# A nanobody against a YHS domain, one variant at a time

The starting design was a nanobody (VHH) modelled against a YHS domain-containing protein from a Chloroflexota bacterium, with its CDR loops resting on a charged helical stretch and the target's tail. Every structure and effect described here was predicted, and none was measured.

Target: MHHEQQSHHGDNVAIDPVCGMTPDRETARAKGLTSTYKGVEYVFCGKGCKLDFEENPERYLDPNYIPSM

Starting design: QVQLVESGGGSAQPGGSLRLSCAVSGSIDNIHRVGWFRQAPGKQRELVARIRAADGGTNYADSVKGRFTISRDNGWNTVYLQSNSLKPEDSAVYYCNVLKFDPYDYYDYDYWGQGTQVTVSS

A model of the two together, with the target as the first chain:
């Protein structure tokens, strides 16, 4: 089965690692809702998620963590 | 929208304990987290402890880990900080804080109480 790859759909989509929502990357950058950890830029839907992440990034990157707001 | 009133501060000897309370009133919808901050004279306000509304997860400043415990009642009407093994460096004004999401402008807002003084004799 052949699929034509949709090259632009994932460029602005990011998953907020704390709540699991998908904020627009450019909007998050404009609002200062980003954090870089170990060379990776993470984006957030809100200040609470950014603060939670920055306090303990490894908690929210753990595969066993279940995203919640 | 949300009003916060701290109580339970006072004087303690080194090694003593105090239980701080924060009465939360008003609209409790969309609380993201509740916490305790403190500010000593000449220092910046610092996070002491916080609890996430979604999952009850806690975080503590390194300086208080193992000595302080944050908790809450079932309705978020009261948030507590049990402060054990107190040291002179714990002396500060302690503030309750609520971080709340406002769904009308999609922004998180901080709400603060007036603070309660904790003084641990040297």
């Amino acid at each position: 089965m052949h699929h034509e790859q949709q090259s632009h759909h994932g460029d602005n989509v990011a998953i907020d690692p704390v709540c699991g929502m998908t904020p627009d990357r450019e909007t998050a950058r404009a609002k200062g809702l980003t954090s870089t950890y170990k060379g990776v830029e993470y984006v957030f839907c809100g200040k609470g998620c950014k603060l939670d992440f920055e306090e303990n990034p490894e908690r929210y990157l753990d595969p066993n963590y279940i995203p919640s707001m | 929208q949300v009003q916060l009133v701290e109580s339970g501060g006072g004087s303690a000897q080194p090694g003593g304990s105090l239980r701080l309370s924060c009465a939360v009133s008003g609209s409790i919808d969309n609380i993201h987290r509740v916490g305790w901050f403190r500010q000593a004279p000449g220092k910046q306000r610092e996070l002491v402890a916080r609890i996430r509304a979604a999952d009850g997860g806690t975080n503590y400043a390194d300086s208080v880990k193992g000595r302080f415990t944050i908790s809450r009642d079932n309705g978020w009407n009261t948030v507590y900080l049990q402060s054990n093994s107190l040291k002179p460096e714990d002396s500060a004004v302690y503030y309750c804080n609520v971080l709340k999401f406002d769904p009308y402008d999609y922004y998180d807002y901080d709400y603060w109480g007036q603070g309660t003084q904790v003084t641990v004799s040297s």

Residues are numbered sequentially along each chain, not by an antibody scheme.

The binder's Arg33 and Arg50 formed salt bridges with target Asp52 and Glu55, and its Arg52 and His32 also engaged Asp52. On either side the charges were reversed: binder Asp55 paired with target Arg59, and binder Asp110 with target Lys47. This design was the first baseline, meaning the best design so far, from which each variant was made and against which it was judged.

## 1. Gly57→Arg

Gly57→Arg in CDR2 greatly reduced predicted binding. The glycine had only grazed target Arg59, and the variant had no reliable placement. A long, positive side chain probably suited that positive neighbour poorly.

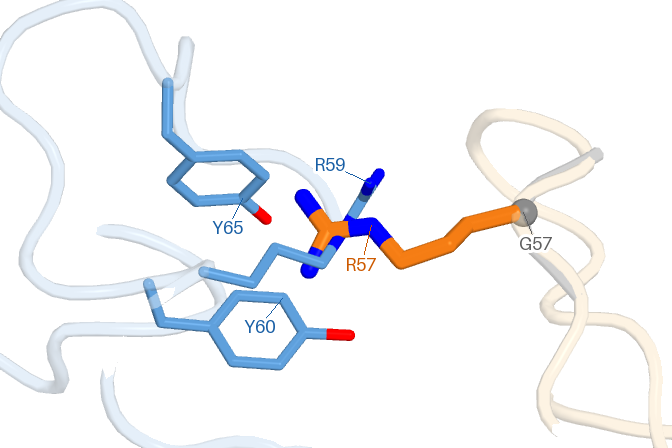
Gly57→Arg laid onto the baseline pose, with the old residue in gray, the new in orange, and target Arg59, Tyr60 and Tyr65 in blue. These views use one predicted model apiece and draw its polar contacts as dashes; the text counts only contacts that most of the models share.

## 2. Leu99→Thr

With Leu99→Thr in CDR3, the modelled interface deteriorated sharply. Leucine had made only glancing contact with target Lys47, Gly48 and Leu51, which hardly explained so large an effect. It may have helped to shape its own loop.

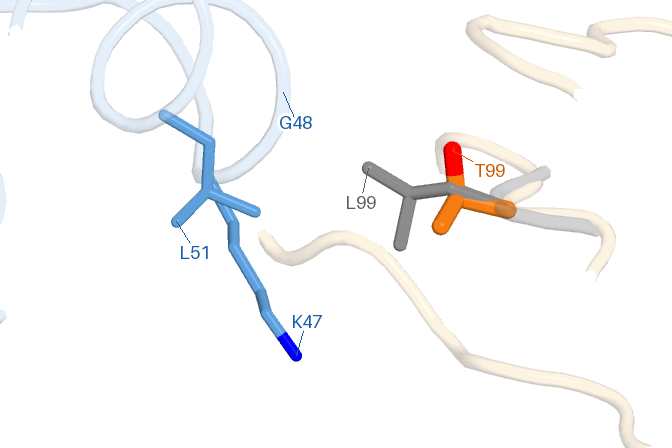
Leu99→Thr laid onto the baseline pose, near target Lys47, Gly48 and Leu51.

## 3. Arg52→Tyr and Phe101→Leu

The variant combining Arg52→Tyr in CDR2 with Phe101→Leu in CDR3 was expected to be a much weaker binder. The arginine had formed a salt bridge with target Asp52 and a hydrogen bond to the backbone of Ser68, whereas the phenylalanine had no consistent partner. Loss of the charge was a plausible cause, but the replacements were not tested separately.

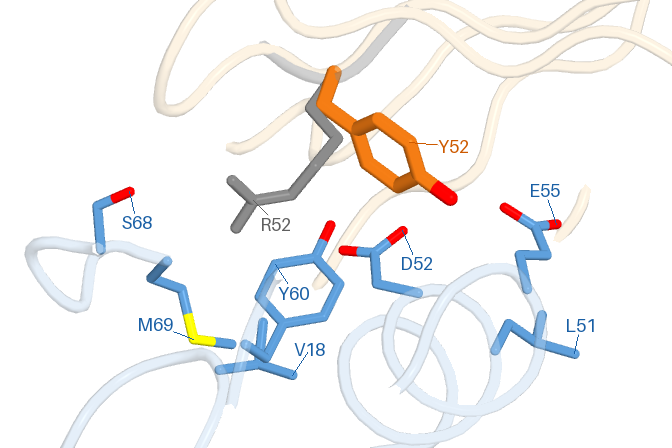
Arg52→Tyr laid onto the baseline pose, among target residues including Asp52, Tyr60 and Ser68.

## 4. Ala54→Met

After Ala54→Met in CDR2, predicted binding was reduced. Alanine had nestled against Ser68 and Met69 at the target's C-terminus, and with methionine the binding arrangement became uncertain. There was probably too little room for the longer side chain.

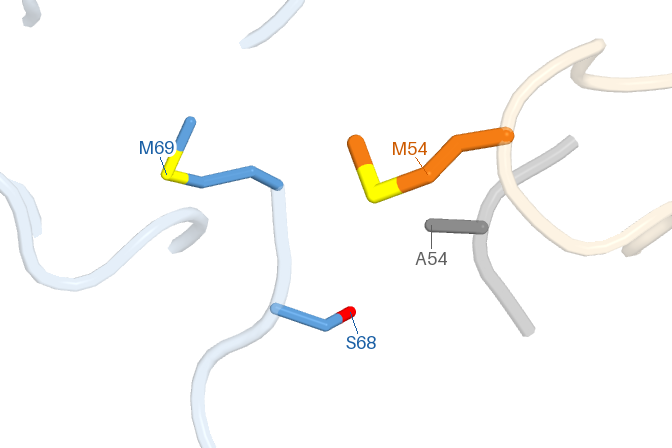
Ala54→Met beside target Ser68 and Met69.

## 5. Arg33→Ile

The CDR1 replacement Arg33→Ile made the modelled interface deteriorate severely. Arginine had lain against target Leu51 while pairing with Asp52 and Glu55. Isoleucine could offer a nonpolar surface but no charge, which likely explained why no convincing complex emerged.

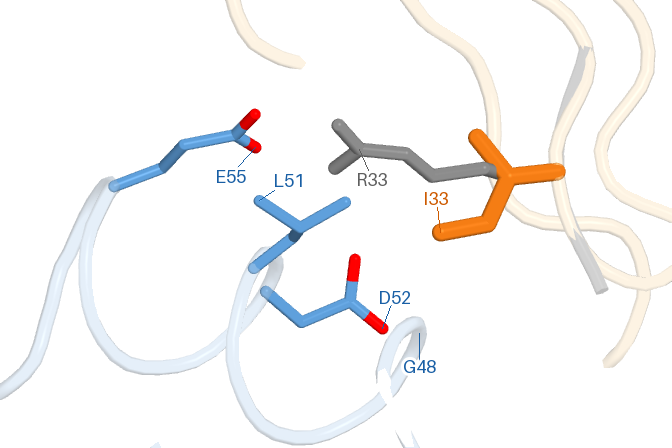
Arg33→Ile laid onto the baseline pose, near target Leu51, Asp52 and Glu55.

## 6. Asp110→Trp

Asp110→Trp in CDR3 was expected to give a far weaker binder. The aspartate had formed a salt bridge with target Lys47, and no dependable contacts could be assigned to tryptophan. Either the missing charge or the added bulk could have been responsible.

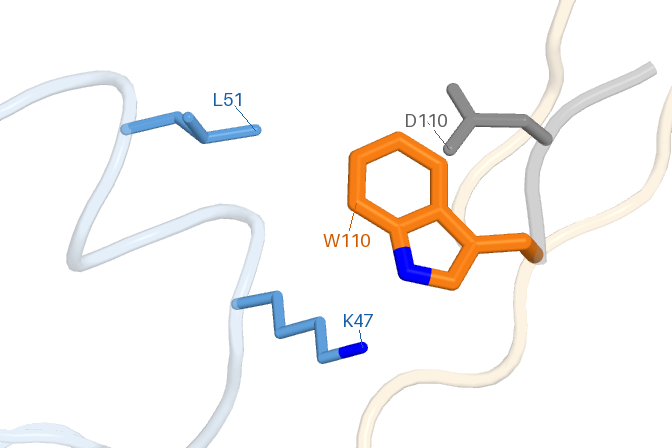
Asp110→Trp beside target Lys47 and Leu51.

## 7. His32→Tyr and Gly57→Ala

With His32→Tyr in CDR1 and Gly57→Ala in CDR2, predicted binding was improved, and both replacements entered the baseline. Like histidine, tyrosine rested on target Gly48 and Cys49 and hydrogen-bonded to Asp52. It gave up a hydrogen bond to the Gly48 backbone but added packing against Asp52 and Met69. Alanine, like glycine, only brushed target Arg59.

Elsewhere, binder Asn59 gained a hydrogen bond to target Glu55, and binder Phe101 and Pro103 settled against target Met21, while binder Asp108 lost its hydrogen bond to the target's Gly48 backbone. Broader packing may have explained the gain, though neither replacement could be credited alone.

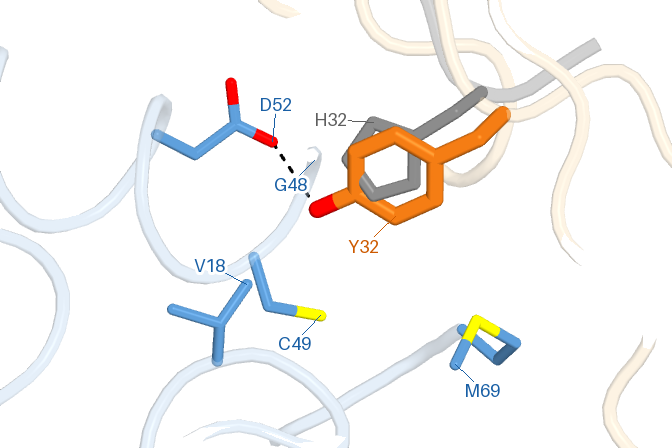
His32→Tyr among target Val18, Gly48, Cys49, Asp52 and Met69.

## 8. Tyr32→Gln

Tyr32→Gln in CDR1 left predicted binding greatly reduced relative to the new baseline. Tyrosine had covered target Gly48, Cys49, Asp52 and Met69, whereas the glutamine variant could not be placed with confidence. Glutamine can also form hydrogen bonds, so the result suggested that the ring's shape and reach mattered.

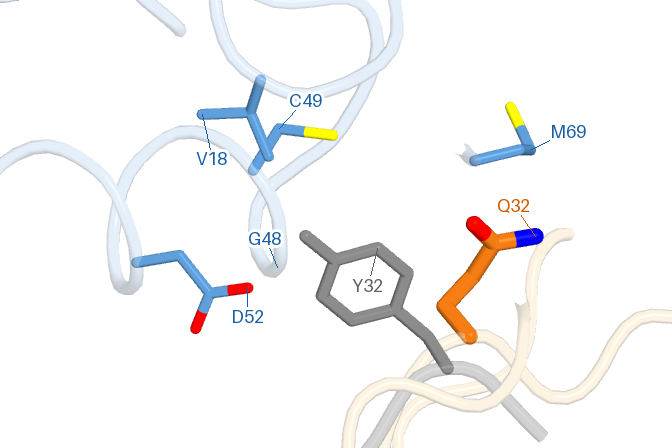
Tyr32→Gln among target Val18, Gly48, Cys49, Asp52 and Met69.

## 9. Arg52→Lys

On making Arg52→Lys in CDR2, the modelled interface deteriorated markedly. Arginine had linked target Asp52 to the backbone and side chain of Ser68. Lysine kept the charge, but its shorter chain and single amino group probably could not span those partners as the flat guanidinium group had.

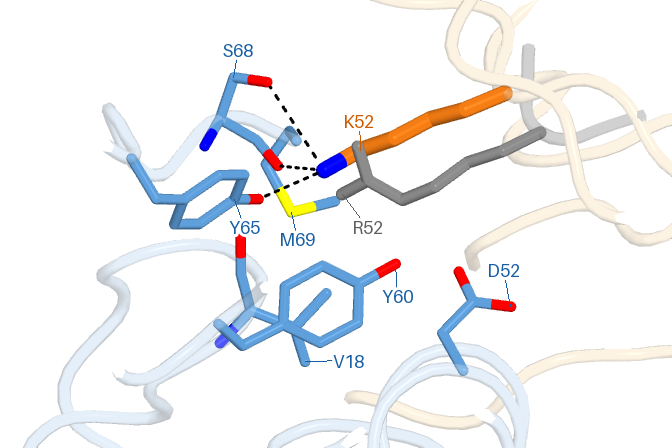
Arg52→Lys with target residues including Asp52, Tyr60 and Ser68.

## 10. Leu99→Arg

The CDR3 variant Leu99→Arg was expected to be a much weaker binder. In this baseline leucine leaned on target Lys47, where an arginine might have been repelled. Together with the threonine result, this pointed to a preference for a nonpolar side chain.

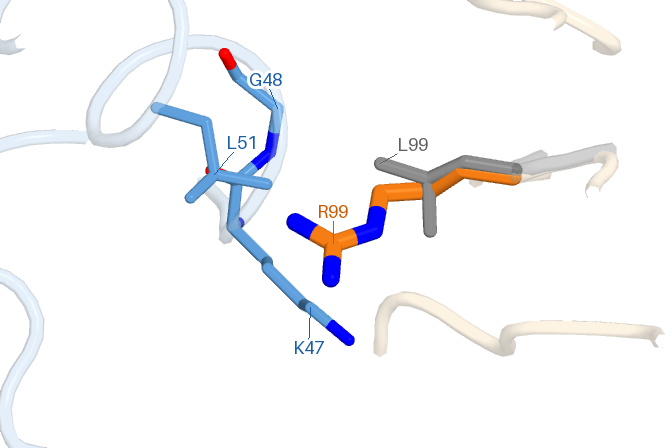
Leu99→Arg laid onto the baseline pose, near target Lys47, Gly48 and Leu51.

## 11. Arg33→Thr and Leu99→Arg

Combining Arg33→Thr in CDR1 with Leu99→Arg in CDR3 sharply reduced predicted binding. Threonine could not reproduce the salt bridges to target Asp52 and Glu55, and the leucine against target Lys47 was gone again. Because Leu99→Arg alone had already caused a large loss, threonine's share remained unknown.

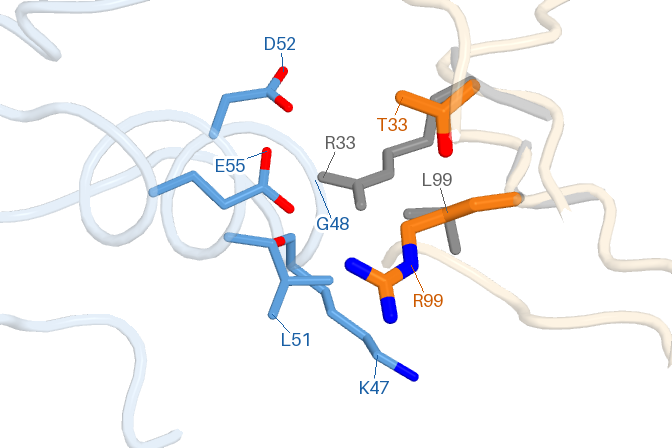
Arg33→Thr and Leu99→Arg laid onto the baseline pose, near target Lys47, Leu51, Asp52 and Glu55.

## 12. Tyr32→Phe and Tyr106→Phe

With Tyr32→Phe in CDR1 and Tyr106→Phe in CDR3, the modelled interface deteriorated greatly. Both rings remained, but their hydroxyl groups were removed. Binder Tyr32 had hydrogen-bonded to target Asp52, while binder Tyr106 had used its backbone to bond to target Lys31. The hydroxyl at position 32 was therefore the likelier cause, although the paired change could not establish this.

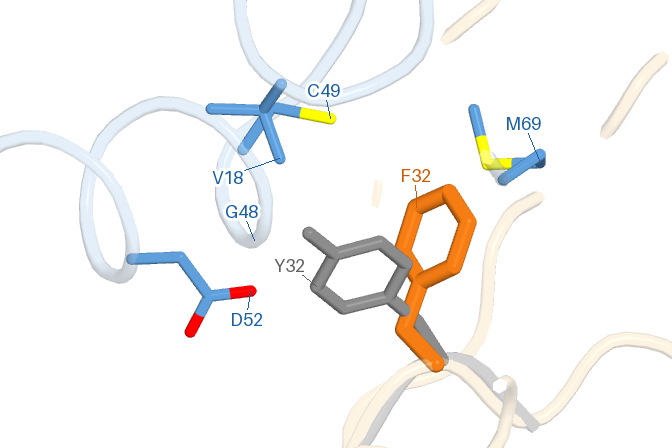
Tyr32→Phe laid onto the baseline pose, near target Gly48, Cys49, Asp52 and Met69.

## 13. Asp55→Tyr

Following Asp55→Tyr in CDR2, predicted binding was much reduced. Aspartate had paired with target Arg59, and the tyrosine variant found no well-defined position. Since target Arg59 also lay near binder Arg52, the acid may have eased the repulsion between them.

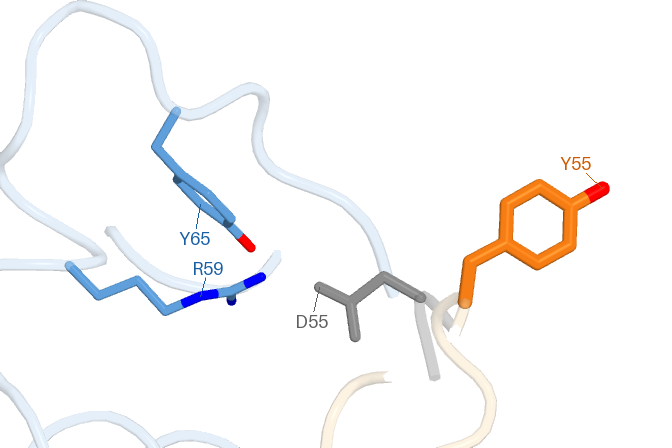
Asp55→Tyr laid onto the baseline pose, near target Arg59 and Tyr65.

## 14. Tyr106→Ser

Tyr106→Ser in CDR3 was expected to yield a far weaker binder. The ring had lain across target Met21, Pro23 and Cys45. Serine could in principle keep the backbone hydrogen bond to target Lys31, so lost packing was the more probable explanation.

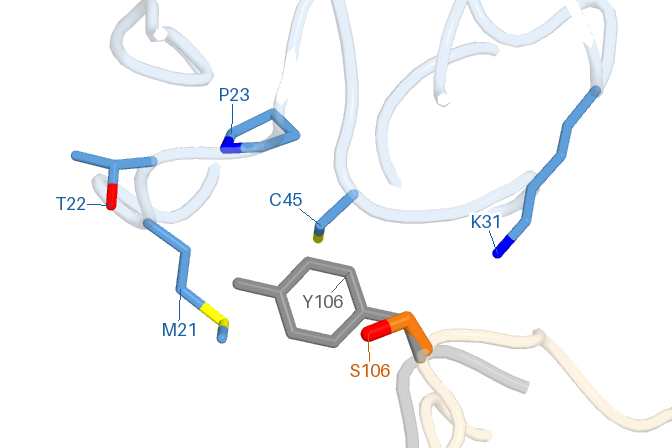
Tyr106→Ser among target Met21, Thr22, Pro23, Lys31 and Cys45.

## 15. Ala54→Gly

With Ala54→Gly in CDR2, the modelled interface improved, and glycine was carried into the baseline. Alanine's packing against target Ser68 and Met69 gave way to a hydrogen bond between the glycine and Met69 backbones. Removing the methyl group probably let the loop approach or turn more freely, consistent with the earlier methionine result.

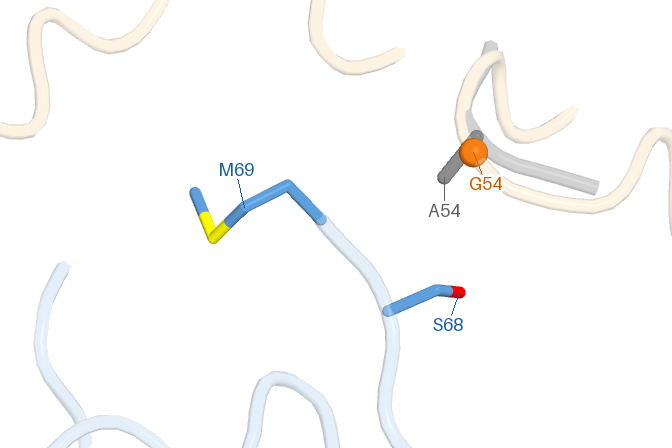
Ala54→Gly beside target Ser68 and Met69.

## 16. Asn59→His

Asn59→His in CDR2 improved predicted binding and was kept. Asparagine had hydrogen-bonded to target Glu55, whereas histidine rested against that residue. The ring may have offered a broader contact surface, but this exchange did not clearly explain the gain.

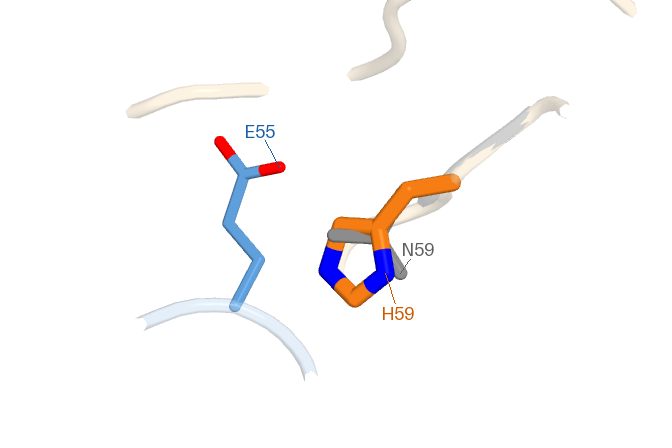
Asn59→His beside target Glu55.

## The final design and what this target wants

The best design was variant 16, which carried His32→Tyr, Ala54→Gly, Gly57→Ala and Asn59→His. Its interface was modelled with confidence, and it was expected to be a much stronger binder than the starting design.

Final design: QVQLVESGGGSAQPGGSLRLSCAVSGSIDNIYRVGWFRQAPGKQRELVARIRAGDGATHYADSVKGRFTISRDNGWNTVYLQSNSLKPEDSAVYYCNVLKFDPYDYYDYDYWGQGTQVTVSS

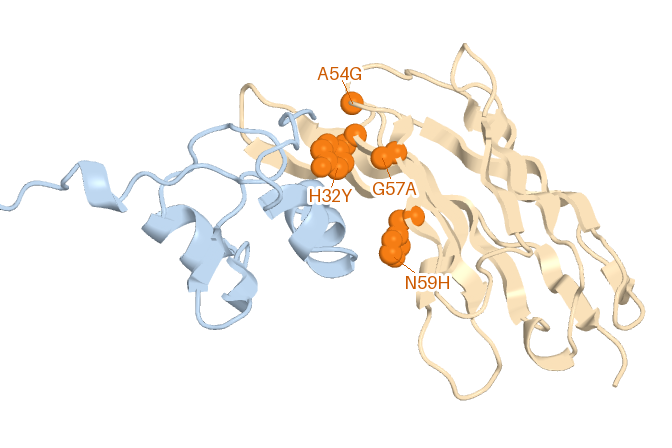
The final complex, with the target in pale blue, the binder in pale orange and the side chains that differ from the start as orange spheres.

The predictions favored a binder that matched the target's charges. Arginines at binder positions 33, 50 and 52 faced the acidic patch of target Asp52 and Glu55, although position 50 was never varied. Aspartates at binder positions 55 and 110 met target Arg59 and Lys47, respectively.

Around those charges, the predictions favored close packing: tyrosine at binder position 32 to combine a ring with a hydrogen bond, tyrosine at 106 over target Met21, Pro23 and Cys45, and leucine at 99 against target Lys47. Binder Phe101, Pro103 and Asp108 extended this surface. In CDR2, glycine was preferred at 54, next to the target's tail, and histidine at 59, next to target Glu55.

The predictions argued against removing the paired charges, substituting lysine at binder position 52, adding bulk at 54, placing arginine at 57 or 99, or trading the side chains at 32, 99 and 106 for smaller polar ones.